# Antibody Fv swaps against a Bacillaceae DUF1934 domain-containing protein

Target, a DUF1934 domain-containing protein from Bacillaceae: MNGHEAGIPVRLMMETVIENGQQRDVHKATAPGIIYRKKDATFLKYTEVIEEAGSVNNVIKITNEGIVILRGGSVSMRQKFLIGQTTEGMYDTPYGQLWMETTTHKMNFRYNQQRNEGDLLLRYNLVLQGEDTGTFTIKMNFQEA

Starting Fv, numbered sequentially along each chain: VH: QVQLQESGPGLVKPSETLSLTCTVSGFSVSDYDLHWVRQAPGKGLEWLGVILPNGVTFYNTPFTSRLTISVDTSKNQFSLKLSSVTAADTAVYYCARSDLYIITHWGQGTLVTVSS VL: EIVLTQSPDFQSVTPKEKVTITCRASQSVGDGLHWYQQKPDQSPKLLIKHVSTRFSGIPSRFSGSGSGTDFTLTINSLEAEDAATYYCQQLVKGPLTFGQGTKLEIK

Computed backbone of the complex, before any changes:
């Protein structure tokens, strides 16, 4: 079912910080995307183009209760974020399927509708197949294109 | 330059554990997907498995009970252990690195013979 | 498991001629099909990624085509140094698999 509102084109700036023990990795990216609202949720969509592996489509659904990230394409992922809770997810790679646990430490979303801009902050710990892979901090800024 | 080099015993007795080490240079073992592939004499390439930067492994189905791939970050090495070997495990063993799910760099290969 | 079947298994070829090698997948691999060359007593090397994109340093006489389940590697003007075994490979769905190989010899 389609809503009456078309999505608003945005430019995303994304930073992911991964901390595991004493190791700290920072990844930055920009992408075009679309933001829209439907019912009591905000949706942020964007496509990452990975030269050697193809593209990955991302859908982030933001509600007052939590956040769900769906990734599809060369990888497939469903990851749920509930503040202060550990949630189960699934991550499909070309090599095979991984069971994942996400423990959410911080979750903040701000959207200025007059300026069509905002921020998303997620901080969580990720366990893949029983292996603690570290603490992730994702910061996204978006503004109307 | 990116380089990978296999090392280990060239002769292993049946029922024992085949153990190989891949020493890499020009990159960190913690940043890439790392593979073992083998080739029996006169035969084609056979993928054994992979270890990801986060430590997760995937093994080809026939090897799931016998194969262990591990990483030693301090030595910038990764390794293969294949238990309970038979003559069918005689092969050239390659370590390899993939980038974005495509193997782009291979070691020289080392022949391991399983014989009494 | 996705099985890759190459044809022919072996071909004796003349320099400067066009050579065609095929690879058939048991189910669709989209554009996730890659080609490797292995010269005698050497490790494999990547030739073509994603069906048709030549890897860095690969001569333009090598080209790839196809989609879905049927793929072709073409060498448009064979050189003596191209004597090797050629493998197709997929990793769209694990396990990673190779074709059985096509050996080219120069006559």
């Amino acid at each position: 079912m389609n809503g009456h509102e078309a999505g608003i084109p945005v430019r995303l700036m994304m930073e992911t910080v991964i901390e595991n023990g004493q190791q700290r990795d920072v990844h930055k990216a920009t992408a075009p995307g679309i933001i829209y609202r439907k019912k009591d949720a905000t949706f942020l969509k964007y496509t990452e183009v990975i030269e050697e592996a193809g593209s990955v489509n991302n859908v982030i659904k933001i509600t007052n209760e939590g956040i769900v990230i769906l990734r599809g394409g060369s990888v497939s992922m469903r990851q749920k974020f509930l503040i202060g809770q550990t949630t189960e997810g699934m991550y499909d790679t070309p090599y095979g399927q991984l069971w994942m646990e996400t423990t959410t430490h911080k979750m903040n979303f701000r959207y200025n509708q007059q300026r069509n801009e905002g921020d998303l902050l997620l901080r969580y710990n990720l366990v893949l197949q029983g292996e603690d892979t570290g603490t992730f901090t994702i910061k996204m800024n978006f503004q109307e294109a | 330059q990116v380089q990978l080099q296999e090392s280990g015993p060239g002769l292993v007795k049946p029922s024992e554990t085949l153990s190989l080490t891949c020493t890499v240079s020009g990159f960190s073992v913690s940043d890439y997907d790392l593979h073992w592939v083998r080739q029996a004499p006169g035969k084609g390439l056979e993928w054994l498995g992979v270890i990801l930067p986060n430590g997760v492994t995937f093994y080809n189905t026939p090897f799931t009970s016998r194969l262990t791939i591990s990483v030693d970050t301090s030595k910038n090495q990764f390794s293969l252990k294949l238990s309970s070997v038979t003559a069918a495990d005689t092969a050239v063993y390659y370590c390899a690195r993939s980038d974005l799910y495509i193997i782009t760099h291979w070691g020289q290969g080392t022949l391991v013979t399983v014989s009494s | 498991e996705i099985v890759l079947t190459q044809s022919p298994d072996f071909q004796s070829v003349t320099p400067k001629e066009k050579v065609t090698i095929t690879c058939r997948a048991s189910q669709s691999v989209g554009d996730g099909l890659h080609w490797y060359q292995q010269k005698p007593d050497q490790s494999p090397k990547l030739l073509i990624k994603h069906v048709s994109t030549r890897f860095s340093g690969i001569p333009s006489r090598f080209s790839g085509s196809g989609s879905g389940t049927d793929f072709t590697l073409t060498i448009n003007s064979l050189e003596a140094e191209d004597a090797a075994t050629y493998y197709c490979q997929q990793l769209v769905k694990g396990p990673l698999t190779f074709g059985q190989g096509t050996k080219l010899e120069i006559k």

All structures and binding outcomes here were computed, not measured.

## 1. Light-chain G94I

The starting Fv had no reliable modelled pose, so the partners of light-chain G94 in CDR-L3 were unknown. Isoleucine there underperformed in silico, and the start remained the current lead. The variant could not be placed reliably either, leaving no contacts to explain the result.

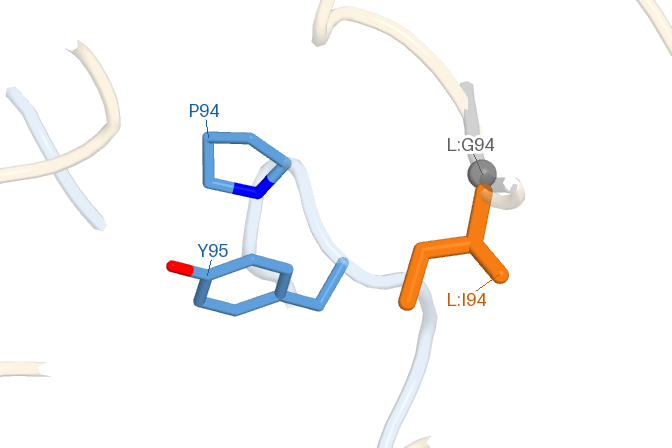
Light-chain G94I near target P94 and Y95, with the old binder overlaid on the new pose (old side chain gray, new orange, target residues blue). These views use one predicted model apiece and draw its polar contacts as dashes; the discussion ignores those that don't recur across predictions.

## 2. Heavy-chain N54L and light-chain V92Y

This variant changed heavy-chain N54 in CDR-H2 and light-chain V92 in CDR-L3, neither with assignable contacts. The pair was predicted to be beneficial and became the current lead. In the pose that emerged, heavy-chain L54 nestled against target L128, T133 and F136, while light-chain Y92 only grazed target P94. Leucine plausibly suited that largely hydrophobic strand surface better than polar asparagine, although this comparison could not separate the two swaps.

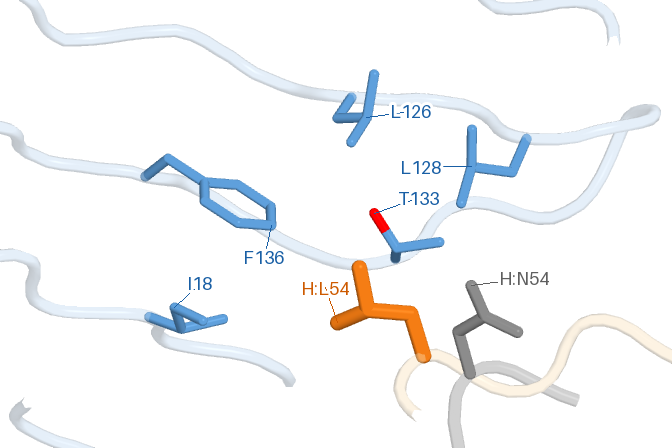
Heavy-chain N54L with target I18, L126, L128, T133 and F136.

## 3. Heavy-chain V56P

Proline replaced heavy-chain V56, a CDR-H2 residue resting on target L98 and L128. The variant outperformed the current lead in silico and took its place. Proline touched the same residues, so contacts did not explain the gain; its ring may have stiffened the loop in a useful shape.

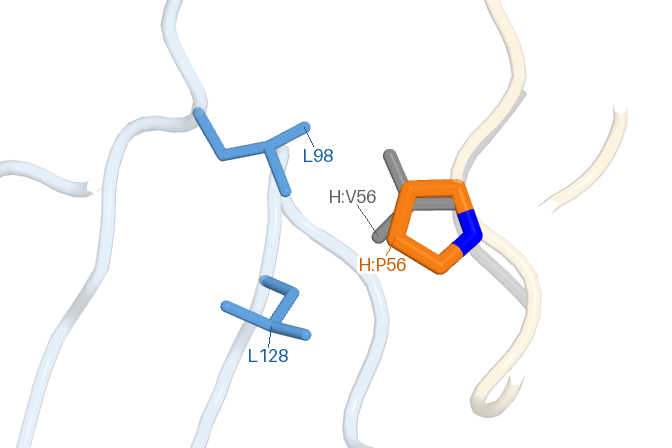
Heavy-chain V56P with target L98 and L128.

## 4. Light-chain G94I

The isoleucine swap returned, now with light-chain G94 forming a backbone-to-backbone hydrogen bond to target P94. It was expected to hurt and was dropped. Isoleucine leaned on target Y95, but the hydrogen bond disappeared, as did a salt bridge from light-chain K49 to target E52. Glycine's small size and flexibility probably let the two backbones meet.

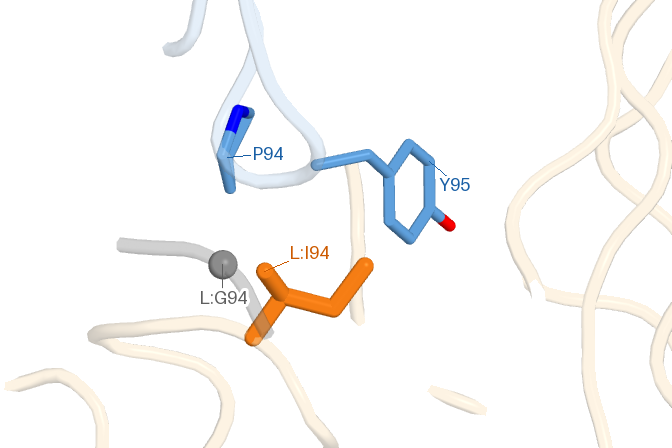
Light-chain G94I beside target P94 and Y95.

## 5. Heavy-chain L54G/P56V

Together, heavy-chain L54 and P56 covered target L98, L128, T133 and F136. Swapping them for glycine and valine was predicted to be strongly deleterious, so both stayed. Glycine merely brushed target E131, and valine kept only faint contact with target L98. CDR-H2 had apparently lost its hold on the hydrophobic patch, though each swap's share was unclear.

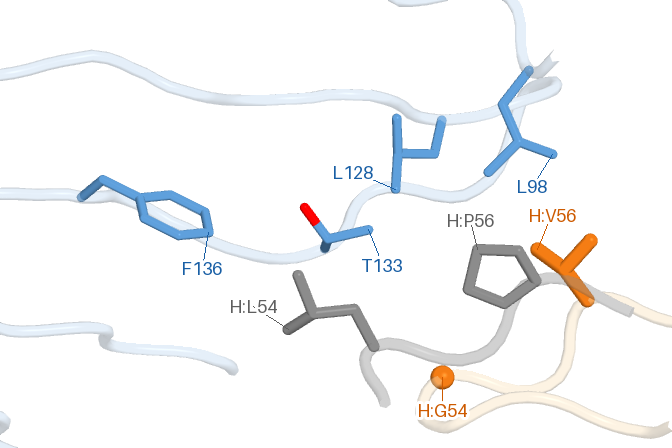
Heavy-chain L54G/P56V with target L98, L128, T133 and F136.

## 6. Heavy-chain L54H

Heavy-chain L54, in contact with target L128, T133 and F136, was changed alone to histidine. This variant underperformed in silico and was set aside. Histidine reached only T133, the polar member of that group, suggesting that leucine's value lay in covering the nonpolar side chains.

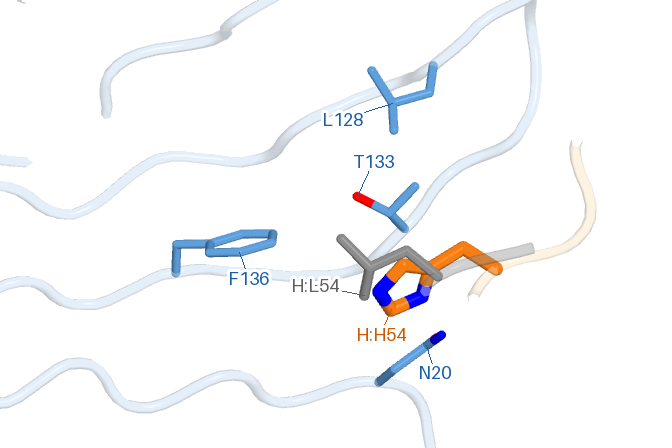
Heavy-chain L54H with target N20, L128, T133 and F136.

## 7. Heavy-chain V50I

Heavy-chain V50 in CDR-H2 sat against target Y95. Lengthening it to isoleucine was expected to hurt badly, and valine was retained. Isoleucine still touched that tyrosine, joined by heavy-chain W47, but heavy-chain D33 and H35 lost their hydrogen bonds to it, and D33 also lost its packing. The extra carbon may have crowded the tyrosine out of a snug fit.

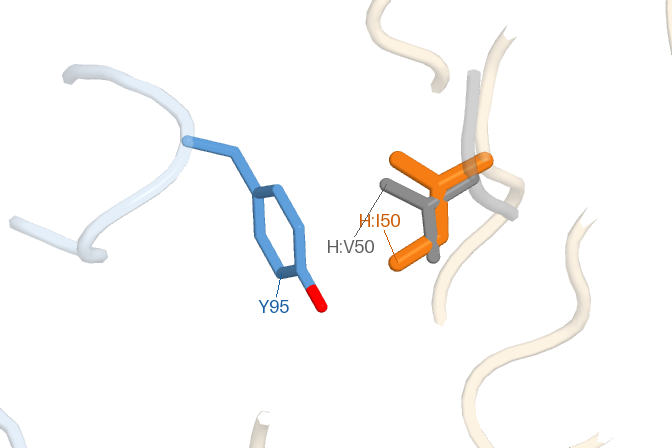
Heavy-chain V50I beside target Y95.

## 8. Heavy-chain D31S/L100N

Heavy-chain D31 in CDR-H1 had no lasting partner, while heavy-chain L100 in CDR-H3 lay against target I50 and A53. Serine and asparagine in their places were predicted to be neutral, and the current lead stood. Serine likewise found no partner, and asparagine kept only target A53. Contact with target I50 seemed dispensable, unless the swaps offset each other.

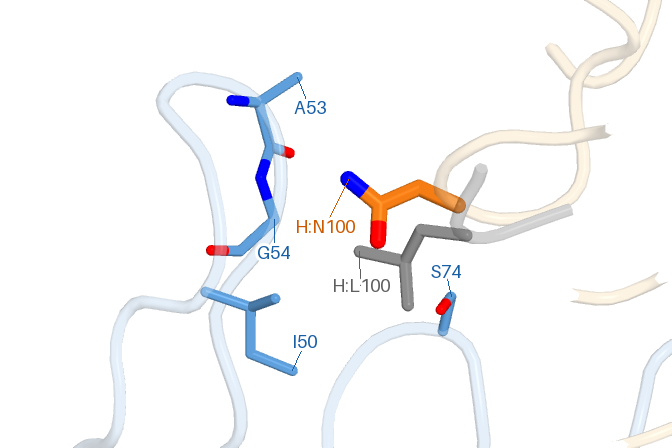
Heavy-chain L100N with target I50, A53, G54 and S74.

## 9. Heavy-chain H35L

Leucine replaced heavy-chain H35, a CDR-H1 residue that both packed against and hydrogen-bonded to target Y95. The variant performed about as well as the current lead in silico and was not adopted.

Leucine scarcely reached the tyrosine, heavy-chain D33 lost its contacts there, and the light-chain K49 salt bridge broke. Meanwhile, heavy-chain W47 met target Y95, and heavy-chain L100 spread onto target S55 and V56. The new packing may have compensated, which suggested that lost hydrogen bonds alone did not account for the large cost of heavy-chain V50I.

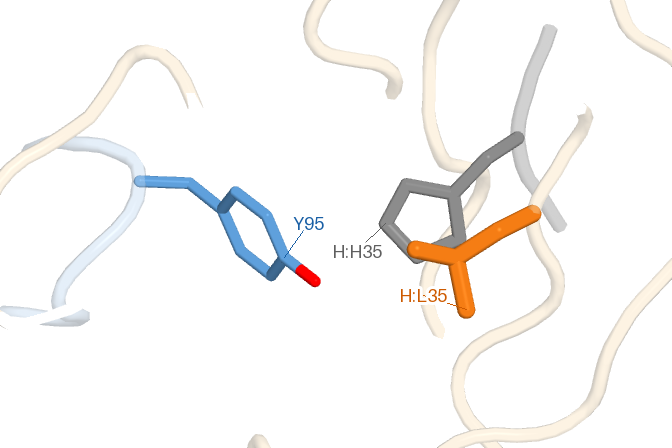
Heavy-chain H35L beside target Y95.

## 10. Heavy-chain P56R/Y101W

Heavy-chain P56 touched target L98 and L128, and heavy-chain Y101 in CDR-H3 spanned target loop residues S74, V75, P94 and Y95. Introducing arginine and tryptophan was predicted to be highly deleterious, and neither was kept. No dependable pose remained. A charge beside hydrophobic residues or an oversized ring between the loops could have been responsible, but neither was isolated.

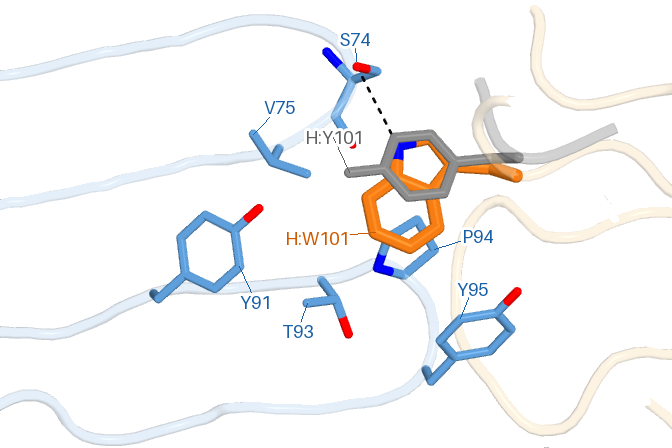
Heavy-chain Y101W with target S74, V75, Y91, T93, P94 and Y95.

## 11. Heavy-chain L52T and light-chain K93Q

Heavy-chain L52 in CDR-H2 pressed against target Y95, while light-chain K93 in CDR-L3 skimmed target P94. With threonine and glutamine there, the Fv underperformed in silico, leaving the current lead unchanged. Both new residues kept those contacts, but the light-chain K49 salt bridge to target E52 was lost. The smaller, more polar threonine may have covered the tyrosine less well, though the contacts gave no clear cause.

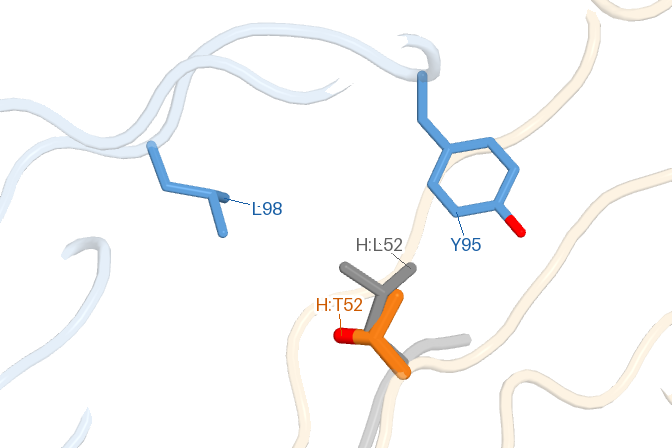
Heavy-chain L52T with target Y95 and L98.

## 12. Heavy-chain Y101I

Heavy-chain Y101, bridging target S74, V75, P94 and Y95, became isoleucine. The swap was expected to hurt and was discarded. Isoleucine retained only target P94. Heavy-chain L100 shifted from target I50 to V75 and gained a backbone hydrogen bond to target Y95, while light-chain K49 lost its hydrogen bond to the target E52 backbone. A short, branched side chain probably could not span both target loops as the flat ring had.

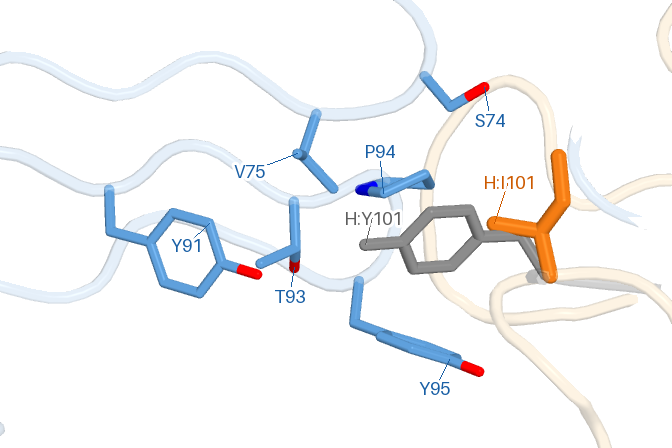
Heavy-chain Y101I with target S74, V75, Y91, T93, P94 and Y95.

## 13. Heavy-chain L100F

Phenylalanine replaced heavy-chain L100, which contacted target I50 and A53. This was predicted to be neutral, so leucine stayed. The ring kept target I50 but not A53, and light-chain K49 lost its hydrogen bond to the target E52 backbone. Together with the asparagine variant, this pointed to a tolerant position.

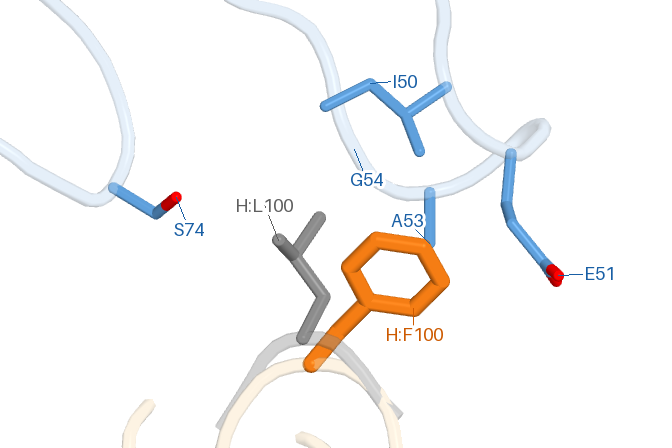
Heavy-chain L100F with target I50, E51, A53, G54 and S74.

## 14. Heavy-chain T104I

Heavy-chain T104 in CDR-H3 had no persistent contact with the target. Isoleucine there was expected to help, and the variant became the current lead. It lightly touched target E52 and A53, heavy-chain L100 extended onto target S55 and V56, and the light-chain K49 salt bridge was lost. With so little direct contact, the benefit may have come from repositioning CDR-H3.

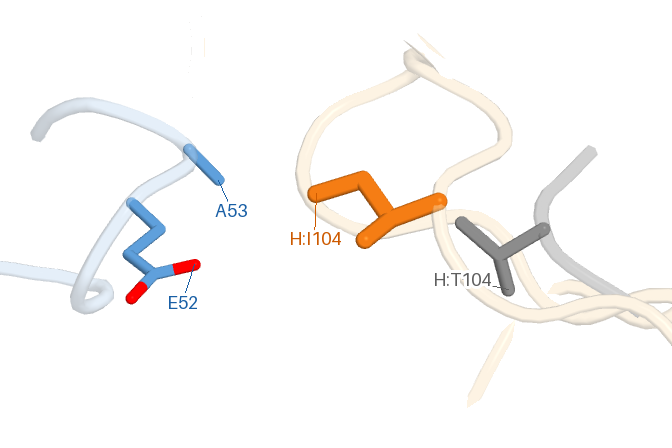
Heavy-chain T104I with target E52 and A53.

## Final design and what the predictions favored

The best design carried heavy-chain N54L/V56P/T104I and light-chain V92Y. It far outperformed the start in silico, with moderate confidence in its predicted interface.

Final Fv: VH: QVQLQESGPGLVKPSETLSLTCTVSGFSVSDYDLHWVRQAPGKGLEWLGVILPLGPTFYNTPFTSRLTISVDTSKNQFSLKLSSVTAADTAVYYCARSDLYIIIHWGQGTLVTVSS VL: EIVLTQSPDFQSVTPKEKVTITCRASQSVGDGLHWYQQKPDQSPKLLIKHVSTRFSGIPSRFSGSGSGTDFTLTINSLEAEDAATYYCQQLYKGPLTFGQGTKLEIK

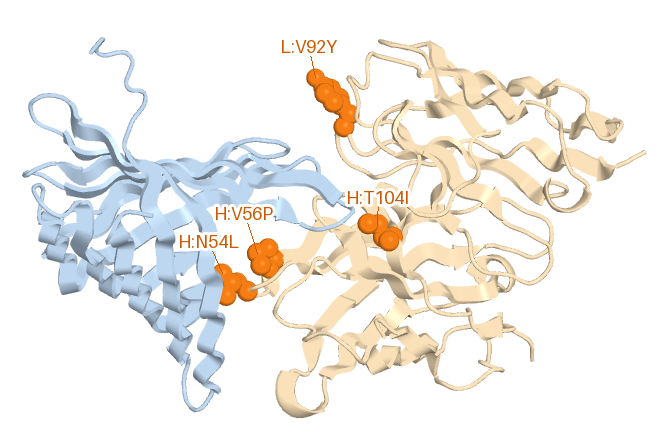
The whole final complex, with the target pale blue, the binder pale orange and side chains that differ from the start as orange spheres.

The modelled interface centered on the target loop bearing P94 and Y95. Heavy-chain V50, L52, F58 and Y101 and light-chain L91 surrounded the tyrosine, while heavy-chain D33, H35 and S98 hydrogen-bonded to it. Here the predictions favored compact valine at heavy-chain 50, a loop-spanning tyrosine at heavy-chain 101, glycine at light-chain 94 and, less certainly, leucine at heavy-chain 52.

For the patch formed by target L98, L128, T133 and F136, they favored nonpolar leucine at heavy-chain 54 and rigid proline at heavy-chain 56. Near target E52 and A53, isoleucine was preferred to threonine at heavy-chain 104. Heavy-chain 31, 35 and 100 tolerated the swaps tried, and the salt bridge to target E52 appeared expendable.

The predictions argued against adding bulk beside target Y95, putting tiny or polar residues over the hydrophobic patch, removing the ring at heavy-chain 101, or combining heavy-chain P56R/Y101W.